# Reading a minibinder interface through its mutants

Our target is a 4-oxalocrotonate tautomerase-like domain-containing protein from Actinomycetes: MPVAHCHLVEGAYTPEQHRELLTAASCCYAEVLDSPIERVRAFVVRYHPDDVAVAGTLVGAGAPPAPDFTAIVLAGRPATQRQELAARFTDLIVDLLGAQRSLVRGQIVEVDPANWVIAGTAAATTRASEIAGRGGAAQTPS

We start from this 64-residue minibinder: GRLTRPEQRALYEELAREEGLEPTLQEFFSYYVRYVGSDITEEEYRAYLREKLRKRAAEVRANQ

Backbone model:
Amino acid sequence: MPVAHCHLVEGAYTPEQHRELLTAASCCYAEVLDSPIERVRAFVVRYHPDDVAVAGTLVGAGAPPAPDFTAIVLAGRPATQRQELAARFTDLIVDLLGAQRSLVRGQIVEVDPANWVIAGTAAATTRASEIAGRGGAAQTPS
Amino acid sequence: GRLTRPEQRALYEELAREEGLEPTLQEFFSYYVRYVGSDITEEEYRAYLREKLRKRAAEVRANQ
């Protein structure tokens, strides 16, 4: 269940930049996690400039609007996928928002499938069904 | 030669239309995110896009 939260200072970026970032982040999740894009949600979480401090100085007082992200994935994915996701999200934020790379921060948050729900049902139940369905995959090397 | 994002987008739109496809933002970013942060050349990116777009165009025609 890929979910991205992009923590952005309100007014620092244009509506077009928001649209591009949310679209690109969704595509990034789908590519890196090999997951249908239909499973992805991506959000901008907006903050007033006086509600963000960077190195102890408010953005409203002149600090740069240092973007931050939280990327949520179900537990059980390889570390290489998580590292790639974090690296690509950073690259997208730098490229699409013009952010200074040294100021971009984020984290990957793993959620146990038993604790993530879709339509009131735990993702562990859905994931077990998907694994059972894939158990019939052909093994026919030449 | 590393392509900028506007150059990659212009190239995507050109090649999609050559295949008779309407370009979309989502499709562009599906190809763009593959190489974000890399030093892909124009020649390499063209080859990648042609492969992907010819496949998509063939799939569209097969579904008509």

The site is a helical surface of the target. A24, C27, C28, L92 and L96 form a largely nonpolar patch beside T23, bordered by charged residues: R19, E20, E31, R88, D91 and D95. The binder lays helix 2 across this patch, with V36 following in a loop, while R5 and R9 reach over from helix 1.

All the structures and outcomes here are computed rather than measured. We compare each mutant with the baseline, the best design so far.

## 1. T4S

We begin in a binder loop, where T4 has no steady contact with the target. Our model estimates that T4S leaves binding about the same. Serine makes no steady contact either, so the lost methyl group probably has little to do at the interface. We keep the starting design.

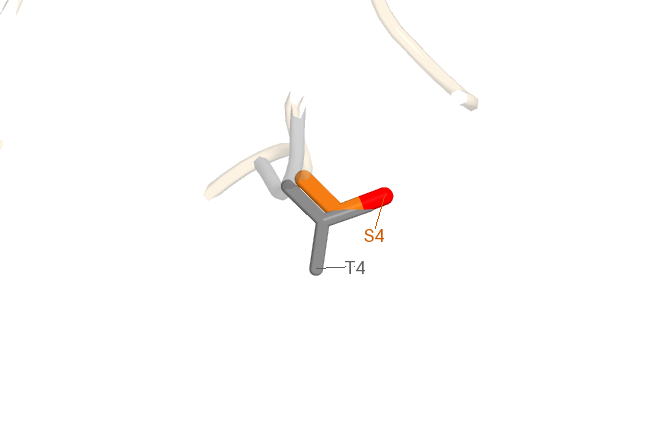
T4S, with the old side chain gray and the new one orange; target residues, blue in close-ups, are too distant to appear here. In every panel, a dashed line is a polar contact in that particular model; the description keeps to bonds found in a majority of the models.

## 2. F29I

Now to helix 2, where the binder's F29 lies against target residues E20, T23, A24, C27 and L96. After F29I, the predicted affinity is lower. The mutant cannot be placed reliably, so its contacts are unknown. Isoleucine branches close to the backbone and may lack the reach this spot needs. F29 stays.

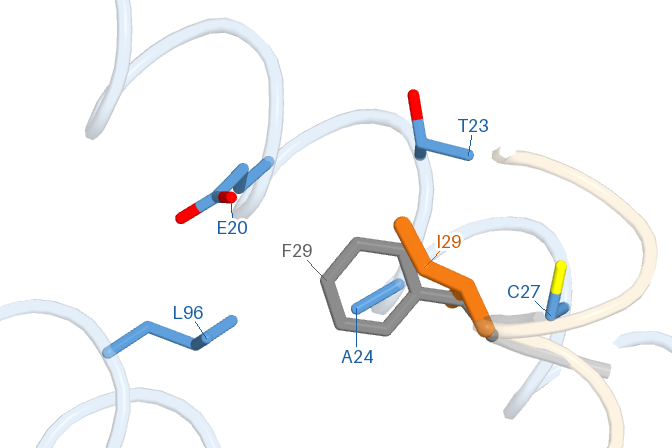
F29I beside target residues E20, T23, A24, C27 and L96.

## 3. R5E/R9L/E59R

On helix 1, R5 forms a salt bridge with the target's D95, hydrogen-bonds to its backbone and touches L96. R9 pairs with the target's E20, near R19, while E59 on helix 3 has no steady contact. The predicted effect of R5E/R9L/E59R on target engagement is a large reduction.

No trustworthy pose emerges. Removing both arginines that face acidic residues is a plausible cause, though we cannot separate the three mutations. None is kept.

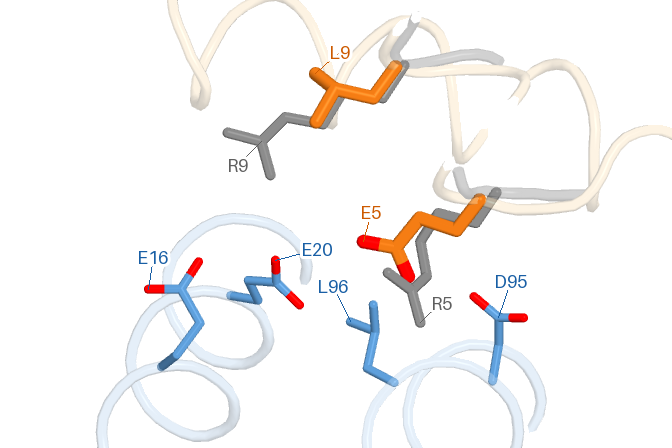
R5E and R9L, overlaid on the baseline pose, with target residues E16, E20, D95 and L96.

## 4. R34F

On helix 2, R34 forms a salt bridge with the target's E31, but also sits near the positive R88. R34F is predicted to yield a far looser binder. We have no dependable structure, but presumably losing the salt bridge outweighs any relief from repulsion. We keep R34.

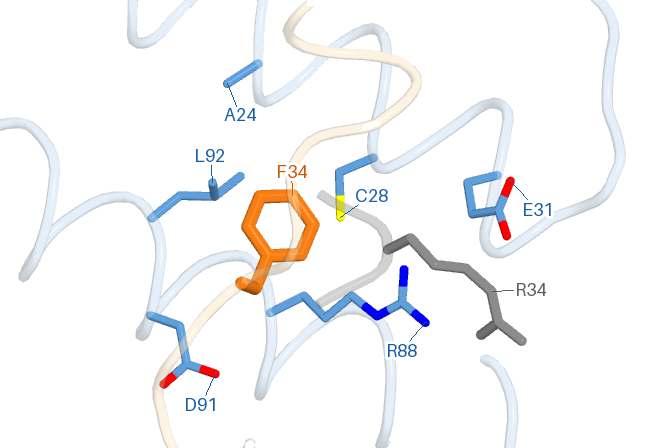
R34F, overlaid on the baseline pose, with target residues including E31 and R88.

## 5. Y32I/R34W

This mutant replaces R34, the partner of the target's E31, along with helix 2's Y32, which touches the target's L92 and hydrogen-bonds to D95. Our model estimates that Y32I/R34W diminishes binding. The pose is uncertain. Both polar interactions are probably lost, and either mutation could be responsible. The baseline stands.

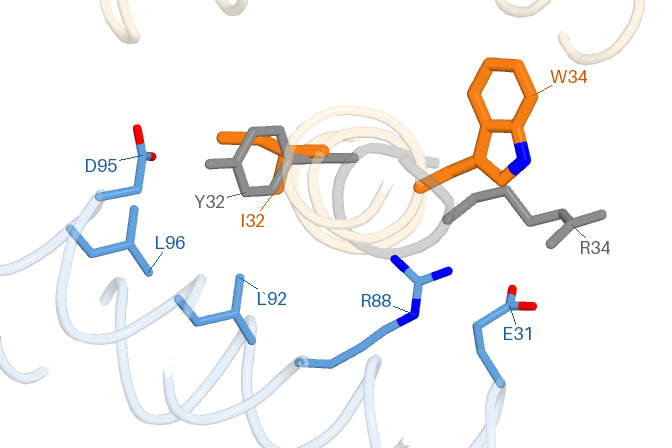
Y32I and R34W near target residues E31, R88, L92, D95 and L96.

## 6. F29M

We return to the binder's F29, whose ring spans the target from E20, T23 and A24 to C27 and L96. After F29M, the predicted affinity is higher.

Methionine retains only E20, T23 and A24, but look at its neighbors: the binder's S30 now meets the target's C27, and Y32 reaches the target's L96. A flexible, unbranched side chain may let the helix settle in a way that phenylalanine and isoleucine do not. This becomes our baseline.

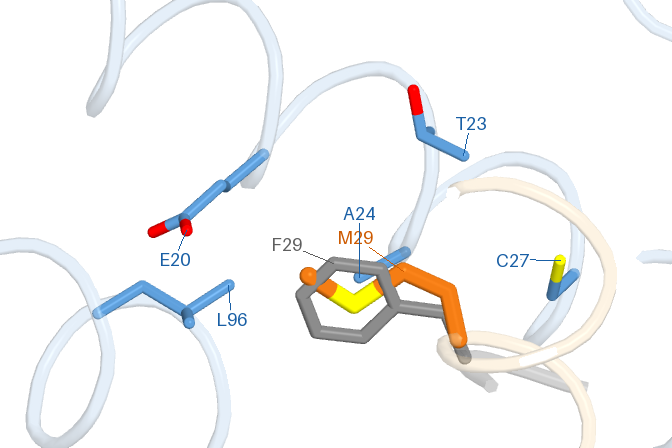
F29M beside target residues E20, T23, A24, C27 and L96.

## 7. Y32R/R34Y

The binder's Y32 now contacts the target's L92, L96 and D95, while R34 only grazes the target's E31 and R88. With Y32R/R34Y, modelled target engagement is greatly reduced relative to the baseline.

There is no reliable pose to inspect. Placing a charge against two leucines may be costly, as may removing one near the target's E31. We drop both mutations.

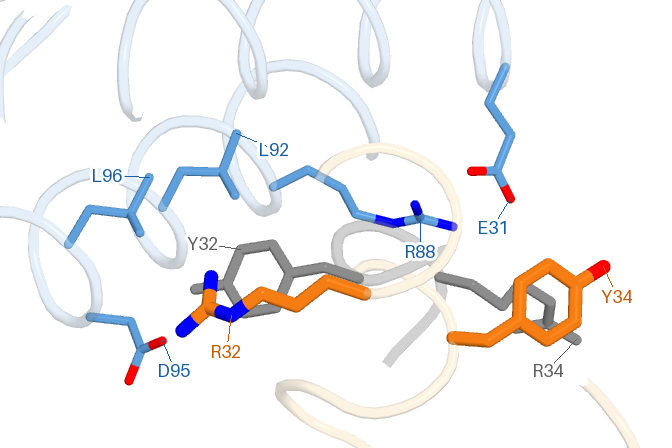
Y32R and R34Y, overlaid on the baseline pose, with target residues E31, R88, L92, D95 and L96.

## 8. L25K

Early in helix 2, L25 rests against the target's R19 and T23. L25K is expected to yield a looser binder. Lysine finds no steady contact, perhaps because R19 repels its positive charge and the leucine's packing goes unreplaced. L25 stays.

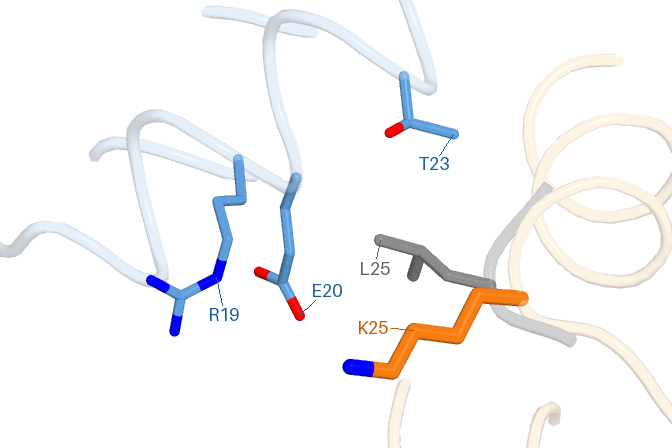
L25K with target residues R19, E20 and T23.

## 9. Y32W

Here we enlarge the binder's Y32, which lies on the target's L92 and L96 and hydrogen-bonds to D95. Our model estimates that Y32W weakens binding.

Tryptophan still touches all three, though without the hydrogen bond. Meanwhile the binder's V33 loses contact with the target's C28 and L92, suggesting that the bigger ring lifts its neighbor out of place. We leave the baseline alone.

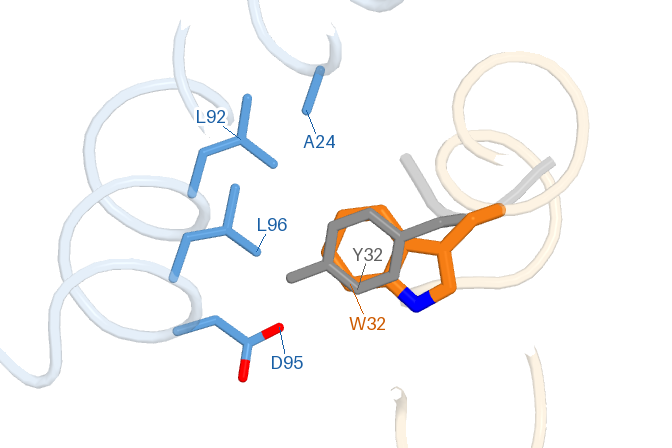
Y32W with target residues A24, L92, D95 and L96.

## 10. L25A

Next we shorten the binder's L25, which packs against the target's R19 and T23. After L25A, the computed affinity is lower.

Alanine makes no lasting contact, and new packing between the binder's Y32 and the target's D95 does not compensate. Since no charge is introduced, the leucine's packing itself seems to matter. We retain it.

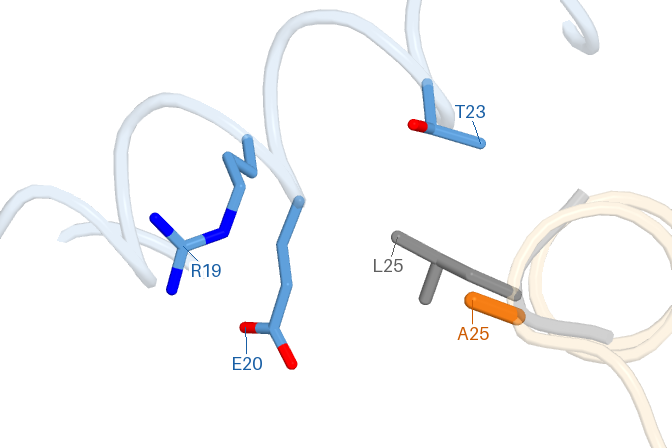
L25A with target residues R19, E20 and T23.

## 11. R9H/M29Y/V33L

The binder's R9 pairs with the target's E20, and M29 touches E20, T23 and A24. V33, on helix 2, nestles among the target's A24, C27, C28 and L92, its backbone hydrogen-bonded to R88. The predicted effect of R9H/M29Y/V33L is a steep fall in target engagement.

The mutant has no convincing placement. Two larger side chains may crowd the patch while histidine gives up a salt bridge, but we cannot apportion the blame. None goes forward.

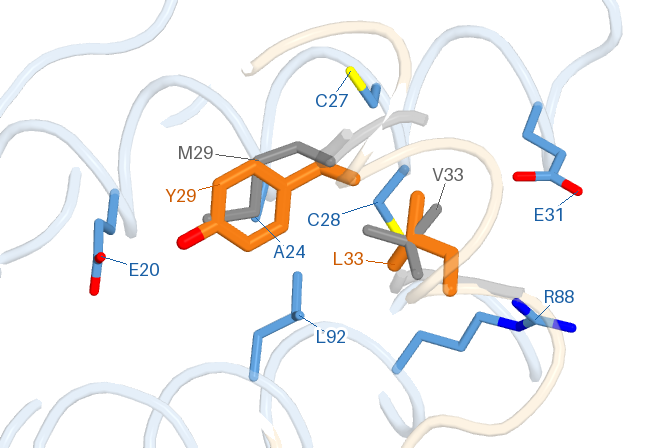
M29Y and V33L among target residues including E20, A24, C27, C28 and L92.

## 12. L25D

What about a negative charge in place of the binder's L25, which touches the target's R19 and T23? L25D is predicted to yield a looser binder.

Aspartate does form a salt bridge with R19, but the packing is gone. Together with lysine and alanine, this suggests that nonpolar bulk is worth more here than a charge pair. The baseline holds.

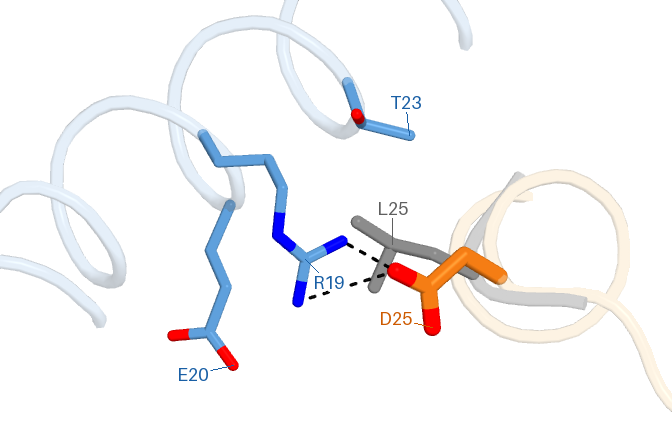
L25D with target residues R19, E20 and T23.

## 13. R2P/Q26L/M29F

R2 lies in a binder loop with no steady contact. On helix 2, Q26 touches the target's T23 and I37, and M29 the target's E20, T23 and A24. Our model estimates that R2P/Q26L/M29F leaves binding essentially unchanged.

P2 stays clear, L26 only brushes the target, and F29 keeps methionine's partners. The binder's R9 loses its salt bridge, while L25 and S30 release the target's T23 and C27, respectively. The contacts do not explain why these losses are tolerated. We keep the baseline.

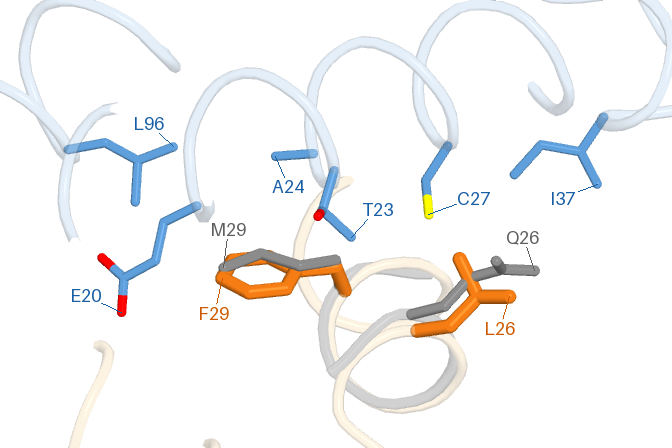
Q26L and M29F near target residues E20, T23, A24, C27, I37 and L96.

## 14. R2P/Y32F

Now we pair the same mutation of noncontacting R2 with removal of the hydroxyl from Y32, which hydrogen-bonds to the target's D95 and touches L92 and L96. After R2P/Y32F, the predicted affinity is higher.

F32 packs against the target's L92 and D95, and the binder's R5 gains packing on D95 too. P2 makes no steady contact. The hydrogen bond appears dispensable, although proline might contribute by stiffening the loop, so neither mutation earns sole credit. Both enter the baseline.

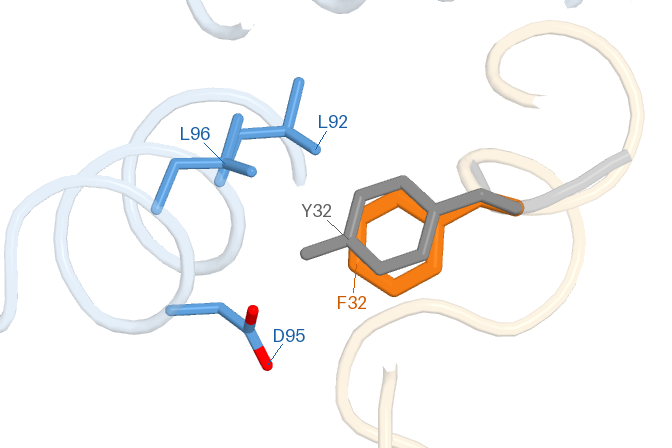
Y32F with target residues L92, D95 and L96.

## 15. E22D/R34E

The binder's E22 sits in a loop without a steady partner. R34 now packs and forms a salt bridge with the target's E31, close to R88. With E22D/R34E, modelled target engagement is reduced.

D22 remains unengaged, while E34 faces the like charge of the target's E31. The binder's R5 also loses its hydrogen bond to the target's D95 backbone. Charge reversal is the likelier cause, and we keep neither mutation.

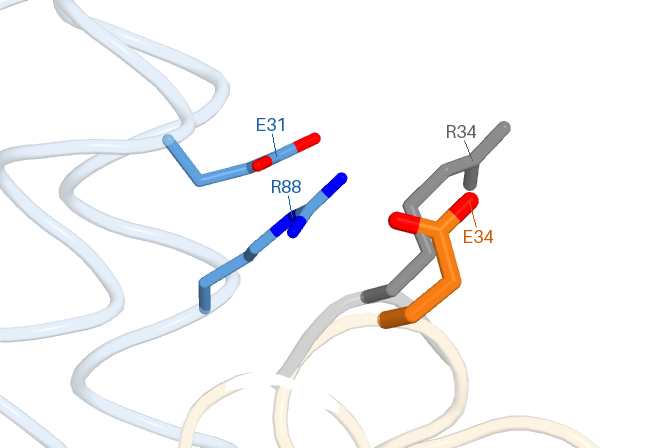
R34E with target residues E31 and R88.

## 16. R5E/V33L/V36F

The binder's R5 holds the target's D95 and L96. V33 sits among the target's A24, C27, C28 and L92, and loop residue V36 covers the target's R88, D91 and L92. R5E/V33L/V36F is predicted to yield a far looser binder.

E5 lands near the target's negative E20, L33 loses the target's A24, and F36 exchanges R88 for D95. The binder's F32 and Q26 also lose packing, though R9 gains a salt bridge with the target's E16. Repulsion and crowding may both contribute. The baseline stays.

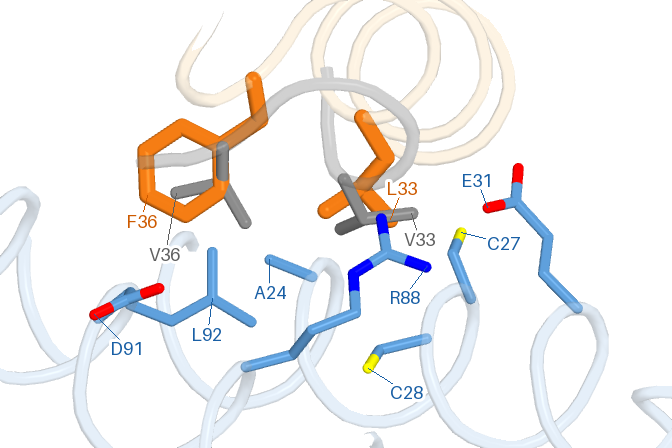
V33L and V36F among target residues including A24, C27, C28, R88, D91 and L92.

## 17. Q8R/Q26L/E27D

Of these binder residues, only Q26 has a steady partner, the target's T23. Q8 is on helix 1 and E27 on helix 2. Our model estimates that Q8R/Q26L/E27D boosts binding.

L26 still touches T23, R8 and D27 make no steady contact, and the binder's F32 loses the target's D95. These contacts do not explain the gain. Leucine might suit T23's methyl group or stabilize the helix, but no mutant isolates it. All three join the baseline.

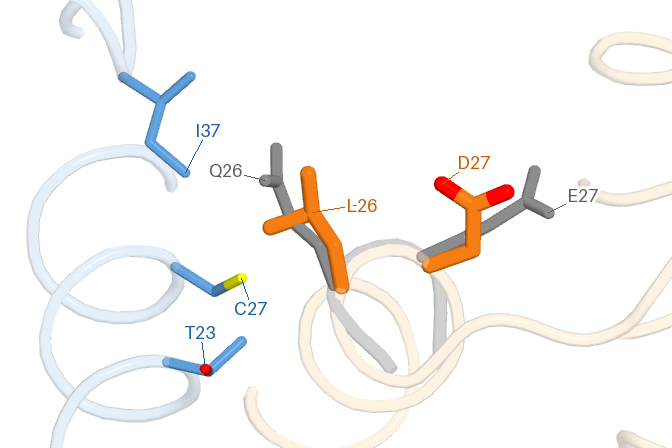
Q26L and E27D with target residues T23, C27 and I37.

## 18. R34K

The binder's R34 still packs against the target's E31 and forms a salt bridge with it. After R34K, the predicted affinity is about the same.

Lysine preserves the salt bridge, and its backbone hydrogen-bonds to the target's R88. Given the aromatic and acidic replacements we have seen, positive charge seems to be what counts here. We keep R34.

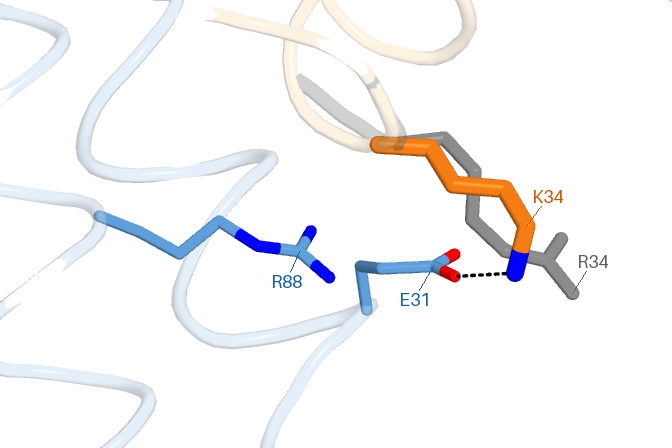
R34K with target residues E31 and R88.

## What this target wants from a binder

The best design overall carries R2P/Q8R/Q26L/E27D/F29M/Y32F: GPLTRPERRALYEELAREEGLEPTLLDFMSYFVRYVGSDITEEEYRAYLREKLRKRAAEVRANQ

It is predicted to bind far better than the starting design, and its interface is modelled with confidence.

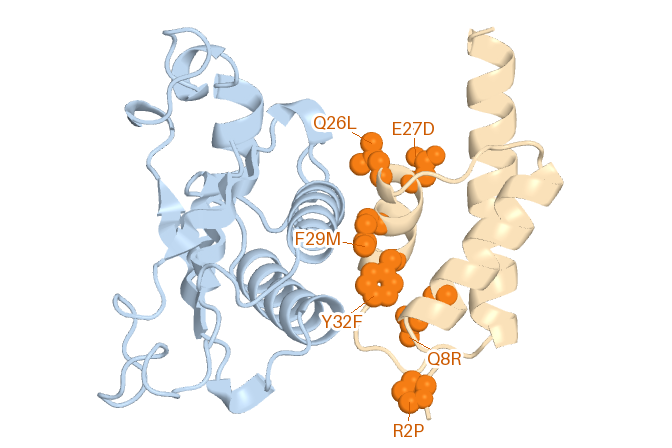
The whole final complex, with the target pale blue, the binder pale orange and side chains that differ from the start as orange spheres.

The predictions favor a nonpolar face on helix 2, with side chains sized to fit. That means leucine at binder position 25 against the target's R19 and T23, flexible methionine at 29 over E20, T23 and A24, and phenylalanine at 32 on L92. Leucine at 26 also meets T23, though both it and F32 arrive with other mutations. Compact valines at 33 and 36 cover the target from A24, C27 and C28 across to R88, D91 and L92.

Around that face, the predictions favor positive charges: arginines at binder positions 5 and 9 for the target's D95 and E20, and arginine or lysine at 34 for E31.

They argue against small or charged residues at 25, isoleucine at 29, tryptophan at 32, and aromatic or acidic residues at 34. On the weaker evidence of combined mutations, they also discourage an acid at 5 and extra bulk at 33 or 36.